# Fitting a minibinder to a phosphoribosyltransferase

How can a small protein grip a surface that mixes greasy side chains, charges and backbone groups that need hydrogen-bond partners? That is the problem posed by this site on a Mesorhizobium phosphoribosyltransferase. Nothing here is measured in a lab: structures and outcomes alike are computed.

Target sequence: MGATTSSEVAERYAKRLVTFWREKLNNDAELKNFEFSFIVAPKSGSPFIAYEMSKILNLPLVVHNSKPKFEIDPAMFSSYFDALAQPPKNSVGLIVDDSTTGGAKAMKLIDDLKKFELKATEFLVVFEPEIKDPRLVLANKGVTLHSLVKFRATGKIEK

Starting binder: SEEEEKKLRKIKERLSKFLFKLYKFVKDKEEYEIAVKILREAVKRTEKENKVSIDVEIEFNDQ

The predicted pose of the binder on its target:
């Protein structure tokens, strides 16, 4: 999907996502005790929504670099993430993006988090286009996808 | 066939992006219904122009 670059649109979506997420935490028994201490977003997506959410929730923002410009040391957090500080070990993040087609960005982000003993099991998006079945792919990796809008299209060629 | 699946996938991706663009400006329930109506008109045009049959489902979870 296209990146969200307008600060006004990003703020609107962030507010909708926060409202949606708070309602899920209050109403979903499986999430009742879920806690998280940072927002994490892929840099290659649209981190502006995640940035706005981090302000609303007053939580640190961690941005994932799936292809860093220079590989210095694969043991360093800064090789994979841009953040003011590395979250403490065993911290739990909430993954945020504007959309996800196949889940590949999120899966690489989660693998990189694990390298630093960080966890993320919940992925919040504005738009879920069910083209490559991202929900199933993410679920197989232990990640639950939550979306404001879900779109499914099925089709066939007419003869 | 792989060519037919590729064609359908591209059509689905274009329609998906179109809906996302429409959704950016949706402020209330009434505008959700307008966006769905506009998308369904685009689906009908796409079906006719490409000789395909397309069924779309849209779920809004922030209502």
């Amino acid at each position: 999907m296209g990146a969200t670059t307008s600060s006004e649109v990003a703020e609107r979506y962030a507010k909708r996502l926060v409202t949606f997420w708070r309602e899920k935490l209050n109403n979903d028994a499986e999430l009742k005790n879920f806690e998280f201490s940072f927002i994490v977003a892929p840099k290659s997506g649209s981190p502006f929504i995640a940035y706005e959410m981090s302000k609303i929730l007053n939580l640190p923002l961690v941005v994932h670099n799936s292809k860093p410009k220079f590989e210095i040391d694969p043991a360093m957090f800064s090789s994979y993430f841009d953040a003011l500080a590395q979250p403490p070990k065993n911290s739990v993040g909430l993954i945020v993006d504007d959309s996800t087609t196949g889940g590949a960005k999120a899966m690489k982000l989660i693998d990189d988090l694990k390298k630093f003993e960080l966890k993320a099991t919940e992925f919040l998006v504005v738009f879920e286009p069910e083209i490559k079945d991202p929900r199933l792919v993410l679920a197989n990796k232990g990640v639950t996808l939550h979306s404001l809008v879900k779109f499914r299209a099925t089709g066939k060629i007419e003869k | 066939s792989e060519e037919e699946e590729k064609k359908l996938r591209k059509i689905k991706e274009r329609l998906s992006k179109f809906l996302f663009k429409l959704y950016k400006f949706v402020k209330d329930k009434e505008e959700y219904e307008i966006a769905v109506k506009i998308l369904r008109e685009a689906v009908k045009r796409t079906e006719k122009e490409n000789k395909v049959s397309i069924d779309v489902e849209i779920e809004f979870n922030d209502q």

The 63-residue binder meets the target mainly through its first helix and a strand. Each variant is made from, and compared with, the best design so far, called the incumbent. Target residues are labelled as such; all others are the binder's.

## 1. Leu8→Glu/Lys51→Val/Asn61→Tyr

Leu8, in the first helix, lies against target Gly155, Lys156 and Ile157. Near the strand's ends, Lys51 and Asn61 pair backbones with target Glu158 and Leu148. What happens when all three change?

Prediction: This is a far poorer predicted binder, with no reliable pose. Burying a charge at position 8 may be costly, but no mutation is isolated.

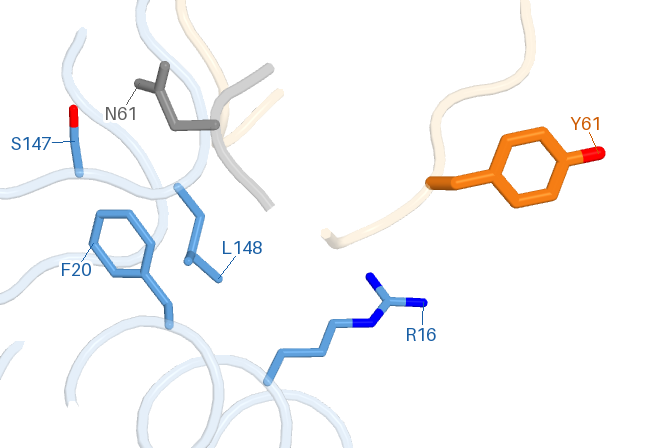
Asn61→Tyr on the earlier pose, near target Phe20 and Leu148, with the old side chain gray, the new orange and the target blue. Here and below, any dashes link polar atoms that lie close in one sampled model; some don't hold up in repeat predictions, and the text doesn't count them.

## 2. Lys7→Asp/Phe20→Trp/Asp62→Glu

Lys7 touches target Ile157, Phe20 rests on target Asp98, Val126 and Phe127, and Asp62 grazes target Arg16. How do a charge reversal, a bigger ring and a longer acid fare?

Prediction: Predicted affinity is essentially unchanged, and the incumbent stays. Trp20 keeps the same partners, Glu62 forms a salt bridge with target Arg16, and Asp7 loses contact. Gains and losses may cancel.

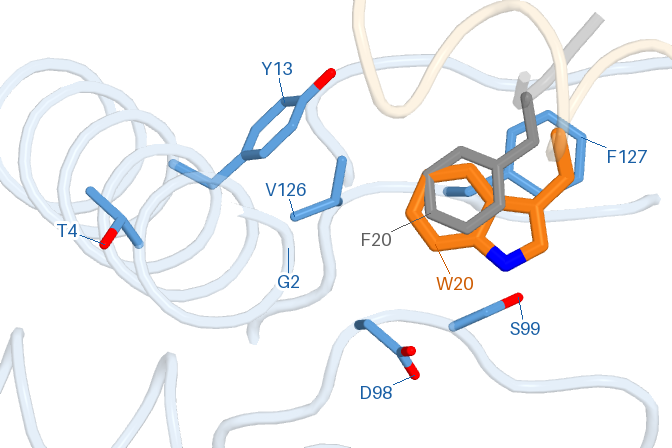
Phe20→Trp beside target Asp98, Val126 and Phe127.

## 3. Lys24→Leu/Tyr32→Asp

Lys24 ends the first helix against target Tyr13, while Tyr32, in the second helix, has no lasting target contact. What does this pair do?

Prediction: Predicted affinity decreases. Leu24 reaches target Ala3, Thr4 and Tyr13, and Asp32 makes no steady contact. Lys27 now sits near the like-charged target Arg16, which may contribute.

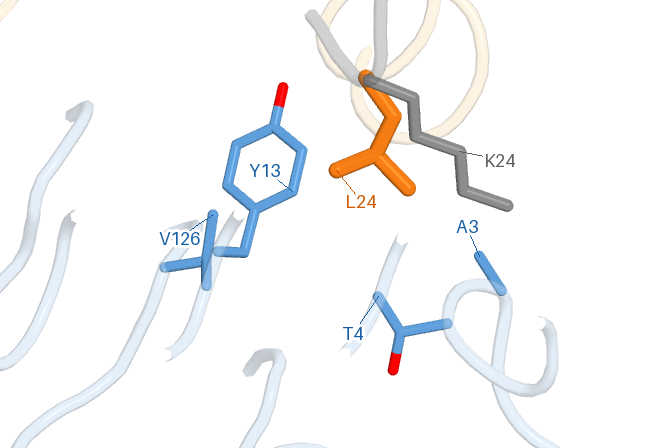
Lys24→Leu near target Ala3, Thr4 and Tyr13.

## 4. Ser16→Ala/Leu19→Phe/Glu57→Asp

Ser16 and Leu19 both meet target Phe151, and Leu19 also touches target Phe127. In the strand, Glu57 pairs backbones with target Arg152. How does the interface respond?

Prediction: The variant is a far better predicted binder and becomes the incumbent. Ala16 and Phe19 each contact both target rings, and Asp57 adds a salt bridge to target Arg152. Nonpolar packing and charge pairing could both help, so the credit belongs to the set.

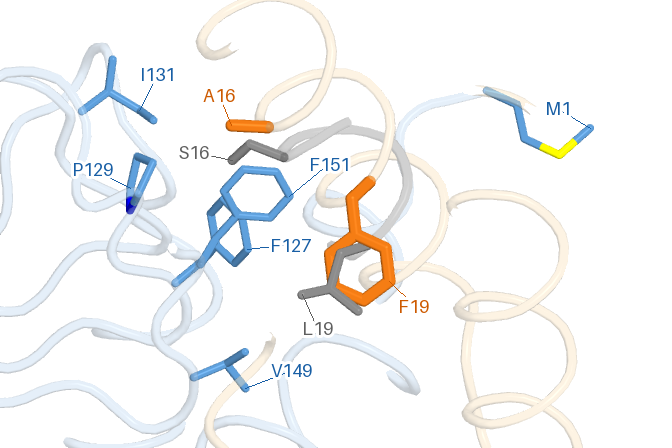
Ser16→Ala/Leu19→Phe beside target Phe127 and Phe151.

## 5. Lys24→Leu

Lys24 now only brushes target Val9, Arg12, Tyr13 and Asp98. What does leucine do on its own?

Prediction: Predicted affinity holds level, so lysine stays. Leu24 settles against target Ala3 and Tyr13, but Glu13 loses its salt bridge to target Lys132, perhaps offsetting that packing.

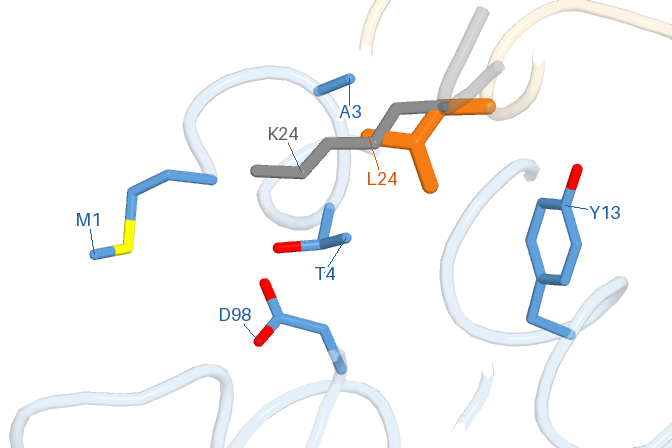
Lys24→Leu near target Ala3, Tyr13 and Asp98.

## 6. Lys24→Leu/Phe25→Gln

Next to the loosely engaged Lys24, Phe25 leans on target Met1 and Ala3. Does a polar neighbor change the answer for leucine?

Prediction: Predicted affinity increases, and both mutations are kept. Leu24 now contacts target Val9 and Tyr13, while Gln25 just grazes target Arg12. Since leucine alone was neutral, Gln25 makes the difference in this pairing, possibly by letting the helix end reseat.

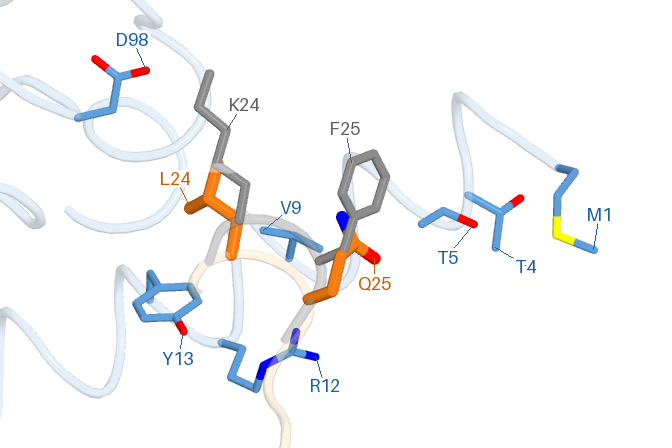
Lys24→Leu/Phe25→Gln near target Val9, Arg12 and Tyr13.

## 7. Glu59→Phe

Glu59 pairs backbones with target Lys150 and forms a salt bridge with target Arg152. Can a ring stand in for this acid?

Prediction: Predicted affinity decreases sharply. Phe59 only skims target Phe151, both earlier bonds vanish, and Asp57 loses its salt bridge too. The acid probably helps hold the strand against this positively charged stretch.

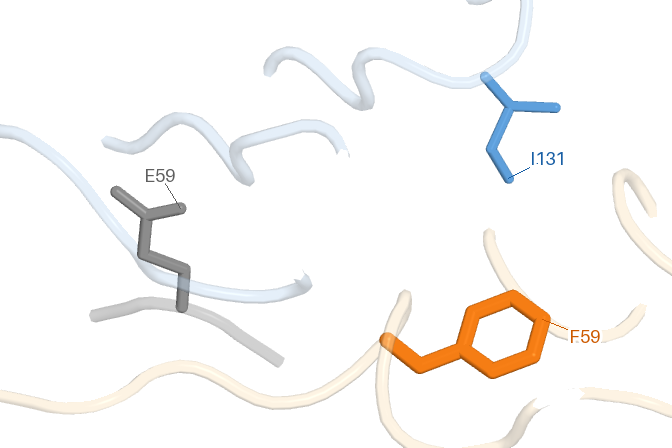
Glu59→Phe, with the old binder laid onto the new pose and target Ile131 drawn.

## 8. Val56→Leu/Ile58→Leu

In the strand, Val56 lightly touches target Phe151, and Ile58 rests on it. How do two leucines compare?

Prediction: The result is a poorer predicted binder, although both leucines contact that ring. The contacts offer no clear explanation. Valine and isoleucine, branched at the beta carbon, may simply support a strand better.

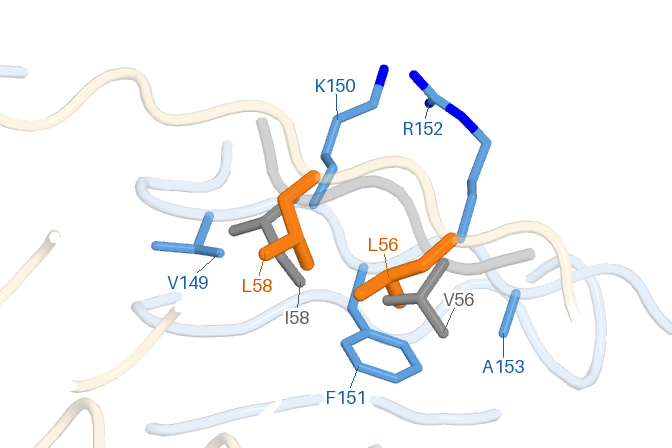
Val56→Leu/Ile58→Leu around target Phe151.

## 9. Val26→Ser

Val26, in the loop after the first helix, makes only glancing contact with target Arg12, Tyr13 and Arg16. What follows from a small polar replacement?

Prediction: Predicted affinity increases, giving a new incumbent. Ser26 makes a backbone hydrogen bond with target Tyr13. Tyr23 gains a hydrogen bond to target Arg16, and Tyr32 one to target Tyr13. Serine probably lets this polar network settle.

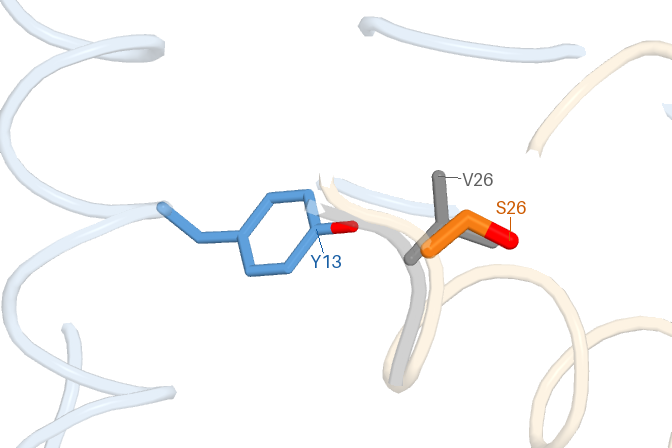
Val26→Ser beside target Tyr13.

## 10. Asn61→Leu

Asn61 hydrogen-bonds to target Ser147, touches target Phe20 and pairs backbones with target Leu148. How much does its amide matter?

Prediction: Predicted affinity scarcely moves, and asparagine stays. Leu61 gives up the serine bonds but keeps the backbone pairing and contacts target Leu148 and Lys150. Packing seems able to replace the polar contacts.

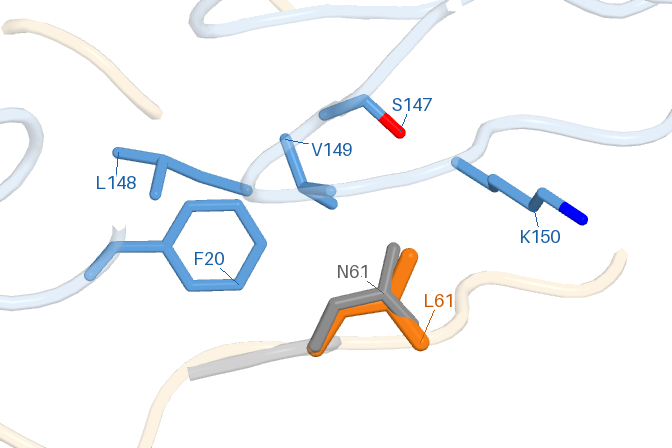
Asn61→Leu near target Ser147, Leu148 and Lys150.

## 11. Tyr32→Glu

Tyr32 now hydrogen-bonds to target Tyr13 and Arg16 and lies against the arginine. What does an acid offer here?

Prediction: The two are comparable predicted binders, so tyrosine remains. Glu32 forms a salt bridge with target Arg16, apparently a fair exchange. The shorter aspartate in variant 3 made no such contact, though in a different background.

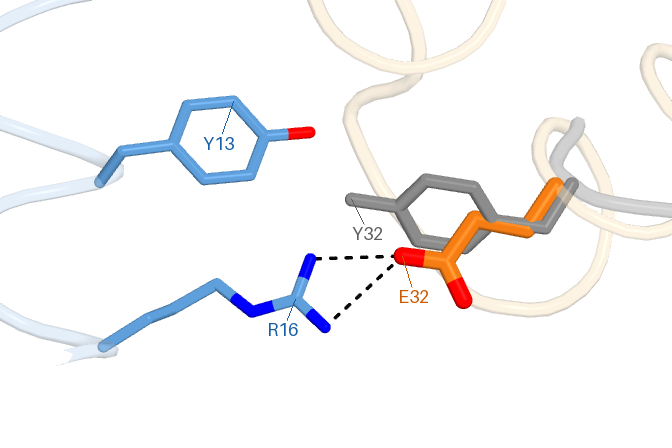
Tyr32→Glu beside target Tyr13 and Arg16.

## 12. Lys21→Arg/Tyr23→Lys

Lys21 has no steady target partner. Tyr23 nestles among target Tyr13, Val126 and Val149 and hydrogen-bonds to target Arg16. How do these basic replacements fare?

Prediction: This is a much poorer predicted binder. Arg21 merely grazes target Met1, while Lys23 loses target Val126 and brings positive charge near target Arg16. Lost ring packing and repulsion are plausible causes, though neither mutation is tested alone.

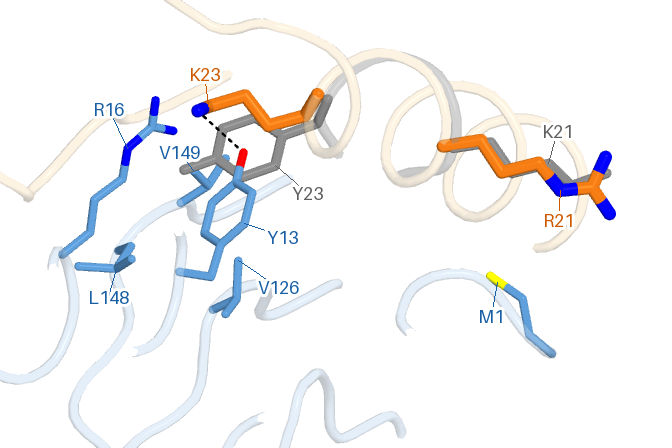
Lys21→Arg/Tyr23→Lys near target Met1, Tyr13, Arg16 and Val149.

## 13. Phe60→Pro

Phe60, at the strand's end, covers target Val149. What does proline do there?

Prediction: Predicted affinity decreases. Pro60 hardly reaches that valine, and Tyr32 loses its contacts with target Tyr13 and Arg16. Proline offers less nonpolar surface and may also distort the strand.

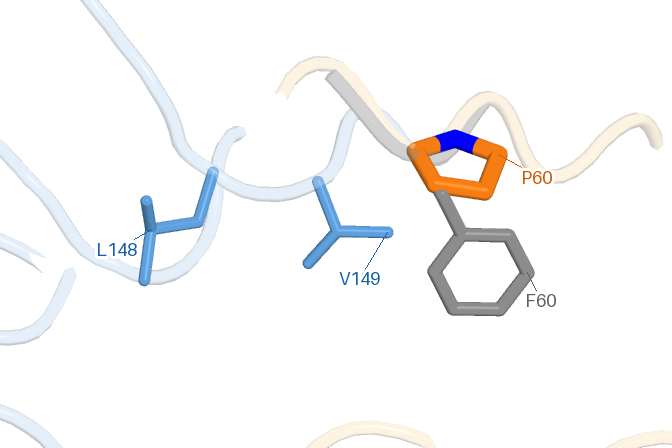
Phe60→Pro beside target Leu148 and Val149.

## 14. Lys12→Trp/Ala16→Ile/Lys21→Leu

Lys12 touches target Ile131 and Thr154 and hydrogen-bonds to the backbone of target Ala153. Ala16 faces target Phe127 and Phe151, and Lys21 makes no lasting contact. What does extra hydrophobic bulk bring?

Prediction: Predicted affinity decreases greatly. Trp12 loses the hydrogen bond, Ile16 extends to target Pro129 and Ile131, and Leu21 finds no partner. Crowding may push the helix out of place, but the mutations cannot be separated.

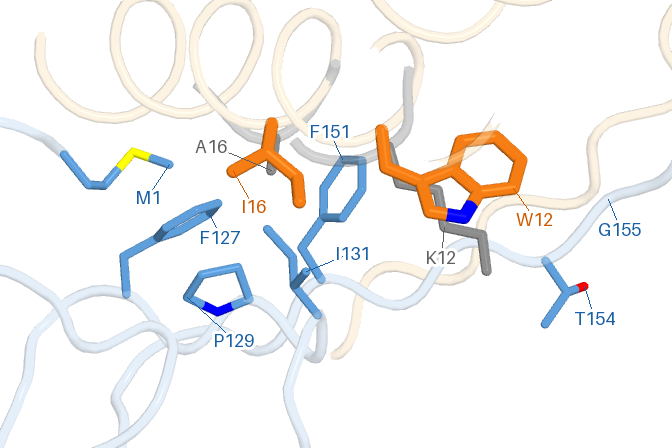
Lys12→Trp/Ala16→Ile near target Phe127, Ile131, Phe151 and Thr154.

## 15. Leu24→Glu

Leu24 sits against target Val9 and Tyr13, with target Arg12 nearby. Does an acid suit this spot?

Prediction: The variant is a poorer predicted binder. Glu24 hydrogen-bonds to target Thr4 but loses the leucine's packing and approaches target Asp98. Since lysine and leucine were about equal here, repulsion between the acids is a likely cause.

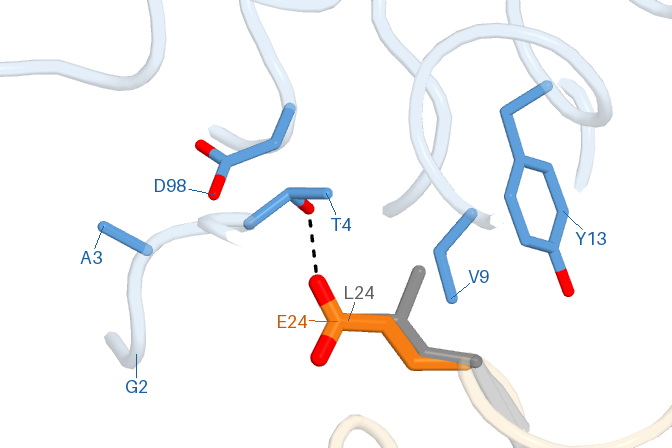
Leu24→Glu near target Thr4, Tyr13 and Asp98.

## 16. Leu8→Ala/Glu13→Ala/Phe19→Leu

Along the first helix, Leu8 covers target Gly155 through Ile157, Glu13 touches target Ile131, and Phe19 meets target Phe127 and Phe151. What happens when all three shrink?

Prediction: A steep decrease in predicted affinity follows. Both alanines are left with only faint contact, while Leu19 still reaches both rings. Thinner packing along the helix probably adds up.

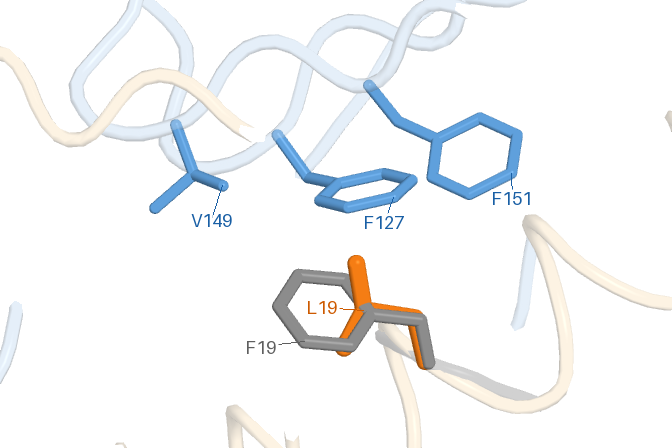
Phe19→Leu beside target Phe127 and Phe151.

## 17. Phe19→Leu/Tyr32→Arg/Ile54→Thr

Phe19 contacts target Phe127 and Phe151, Tyr32 bonds to target Tyr13 and Arg16, and Ile54, in the strand, brushes target Thr154 and Gly155. How does this combination fare?

Prediction: It is a far poorer predicted binder. The pose shifts, and none of the new residues holds a target contact. Arg32 may be repelled by target Arg16, and the other mutations may weaken packing, but their shares are unknown.

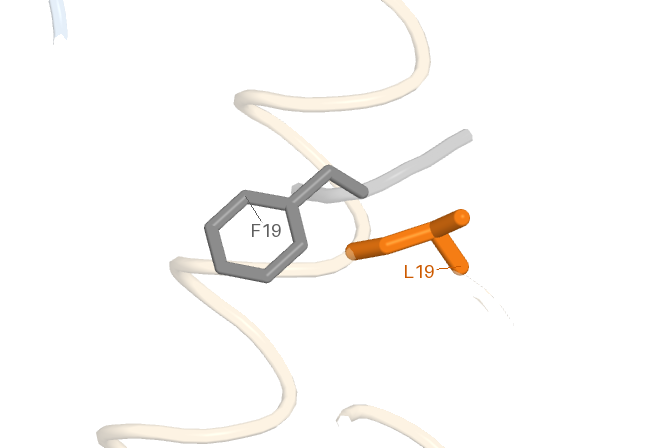
Phe19→Leu, with the old binder laid onto the new pose and no target residue close enough to draw.

## What this target wants

The best design is variant 9, carrying Ser16→Ala/Leu19→Phe/Lys24→Leu/Phe25→Gln/Val26→Ser/Glu57→Asp. It is a far better predicted binder than the start, with a confidently modelled interface.

Final binder: SEEEEKKLRKIKERLAKFFFKLYLQSKDKEEYEIAVKILREAVKRTEKENKVSIDVDIEFNDQ

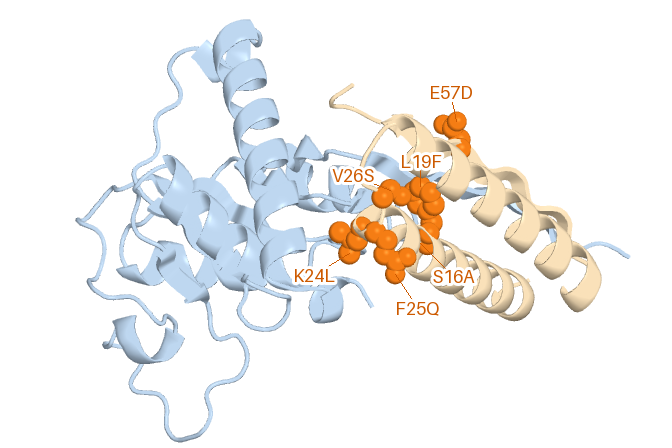
The whole final complex, target pale blue and binder pale orange, with side chains that differ from the start as orange spheres.

The predictions favor a first helix that fits the target's nonpolar surface: Leu8 on target Ile157, a small Ala16 and aromatic Phe19 against target Phe127 and Phe151, and rings at positions 20 and 23 near target Val126. These preferences come from combined mutations, so each is tentative.

They also favor a strand paired with the target's backbone from Leu148 to Glu158, with acids at positions 57 and 59 facing target Arg152, beta-branched residues at 56 and 58, and Phe60 covering target Val149. Near target Tyr13 and Arg16, they prefer Gln25 alongside Leu24, a small polar Ser26, and tyrosine or glutamate at 32. Position 61 accepts asparagine or leucine.

The changes to avoid, by these predictions, are an acid near target Asp98, proline at position 60 and a ring in place of Glu59. Positive charge beside target Arg16, added bulk at positions 12 and 16, and trimming the helix's contact face also look unfavorable, on less direct evidence.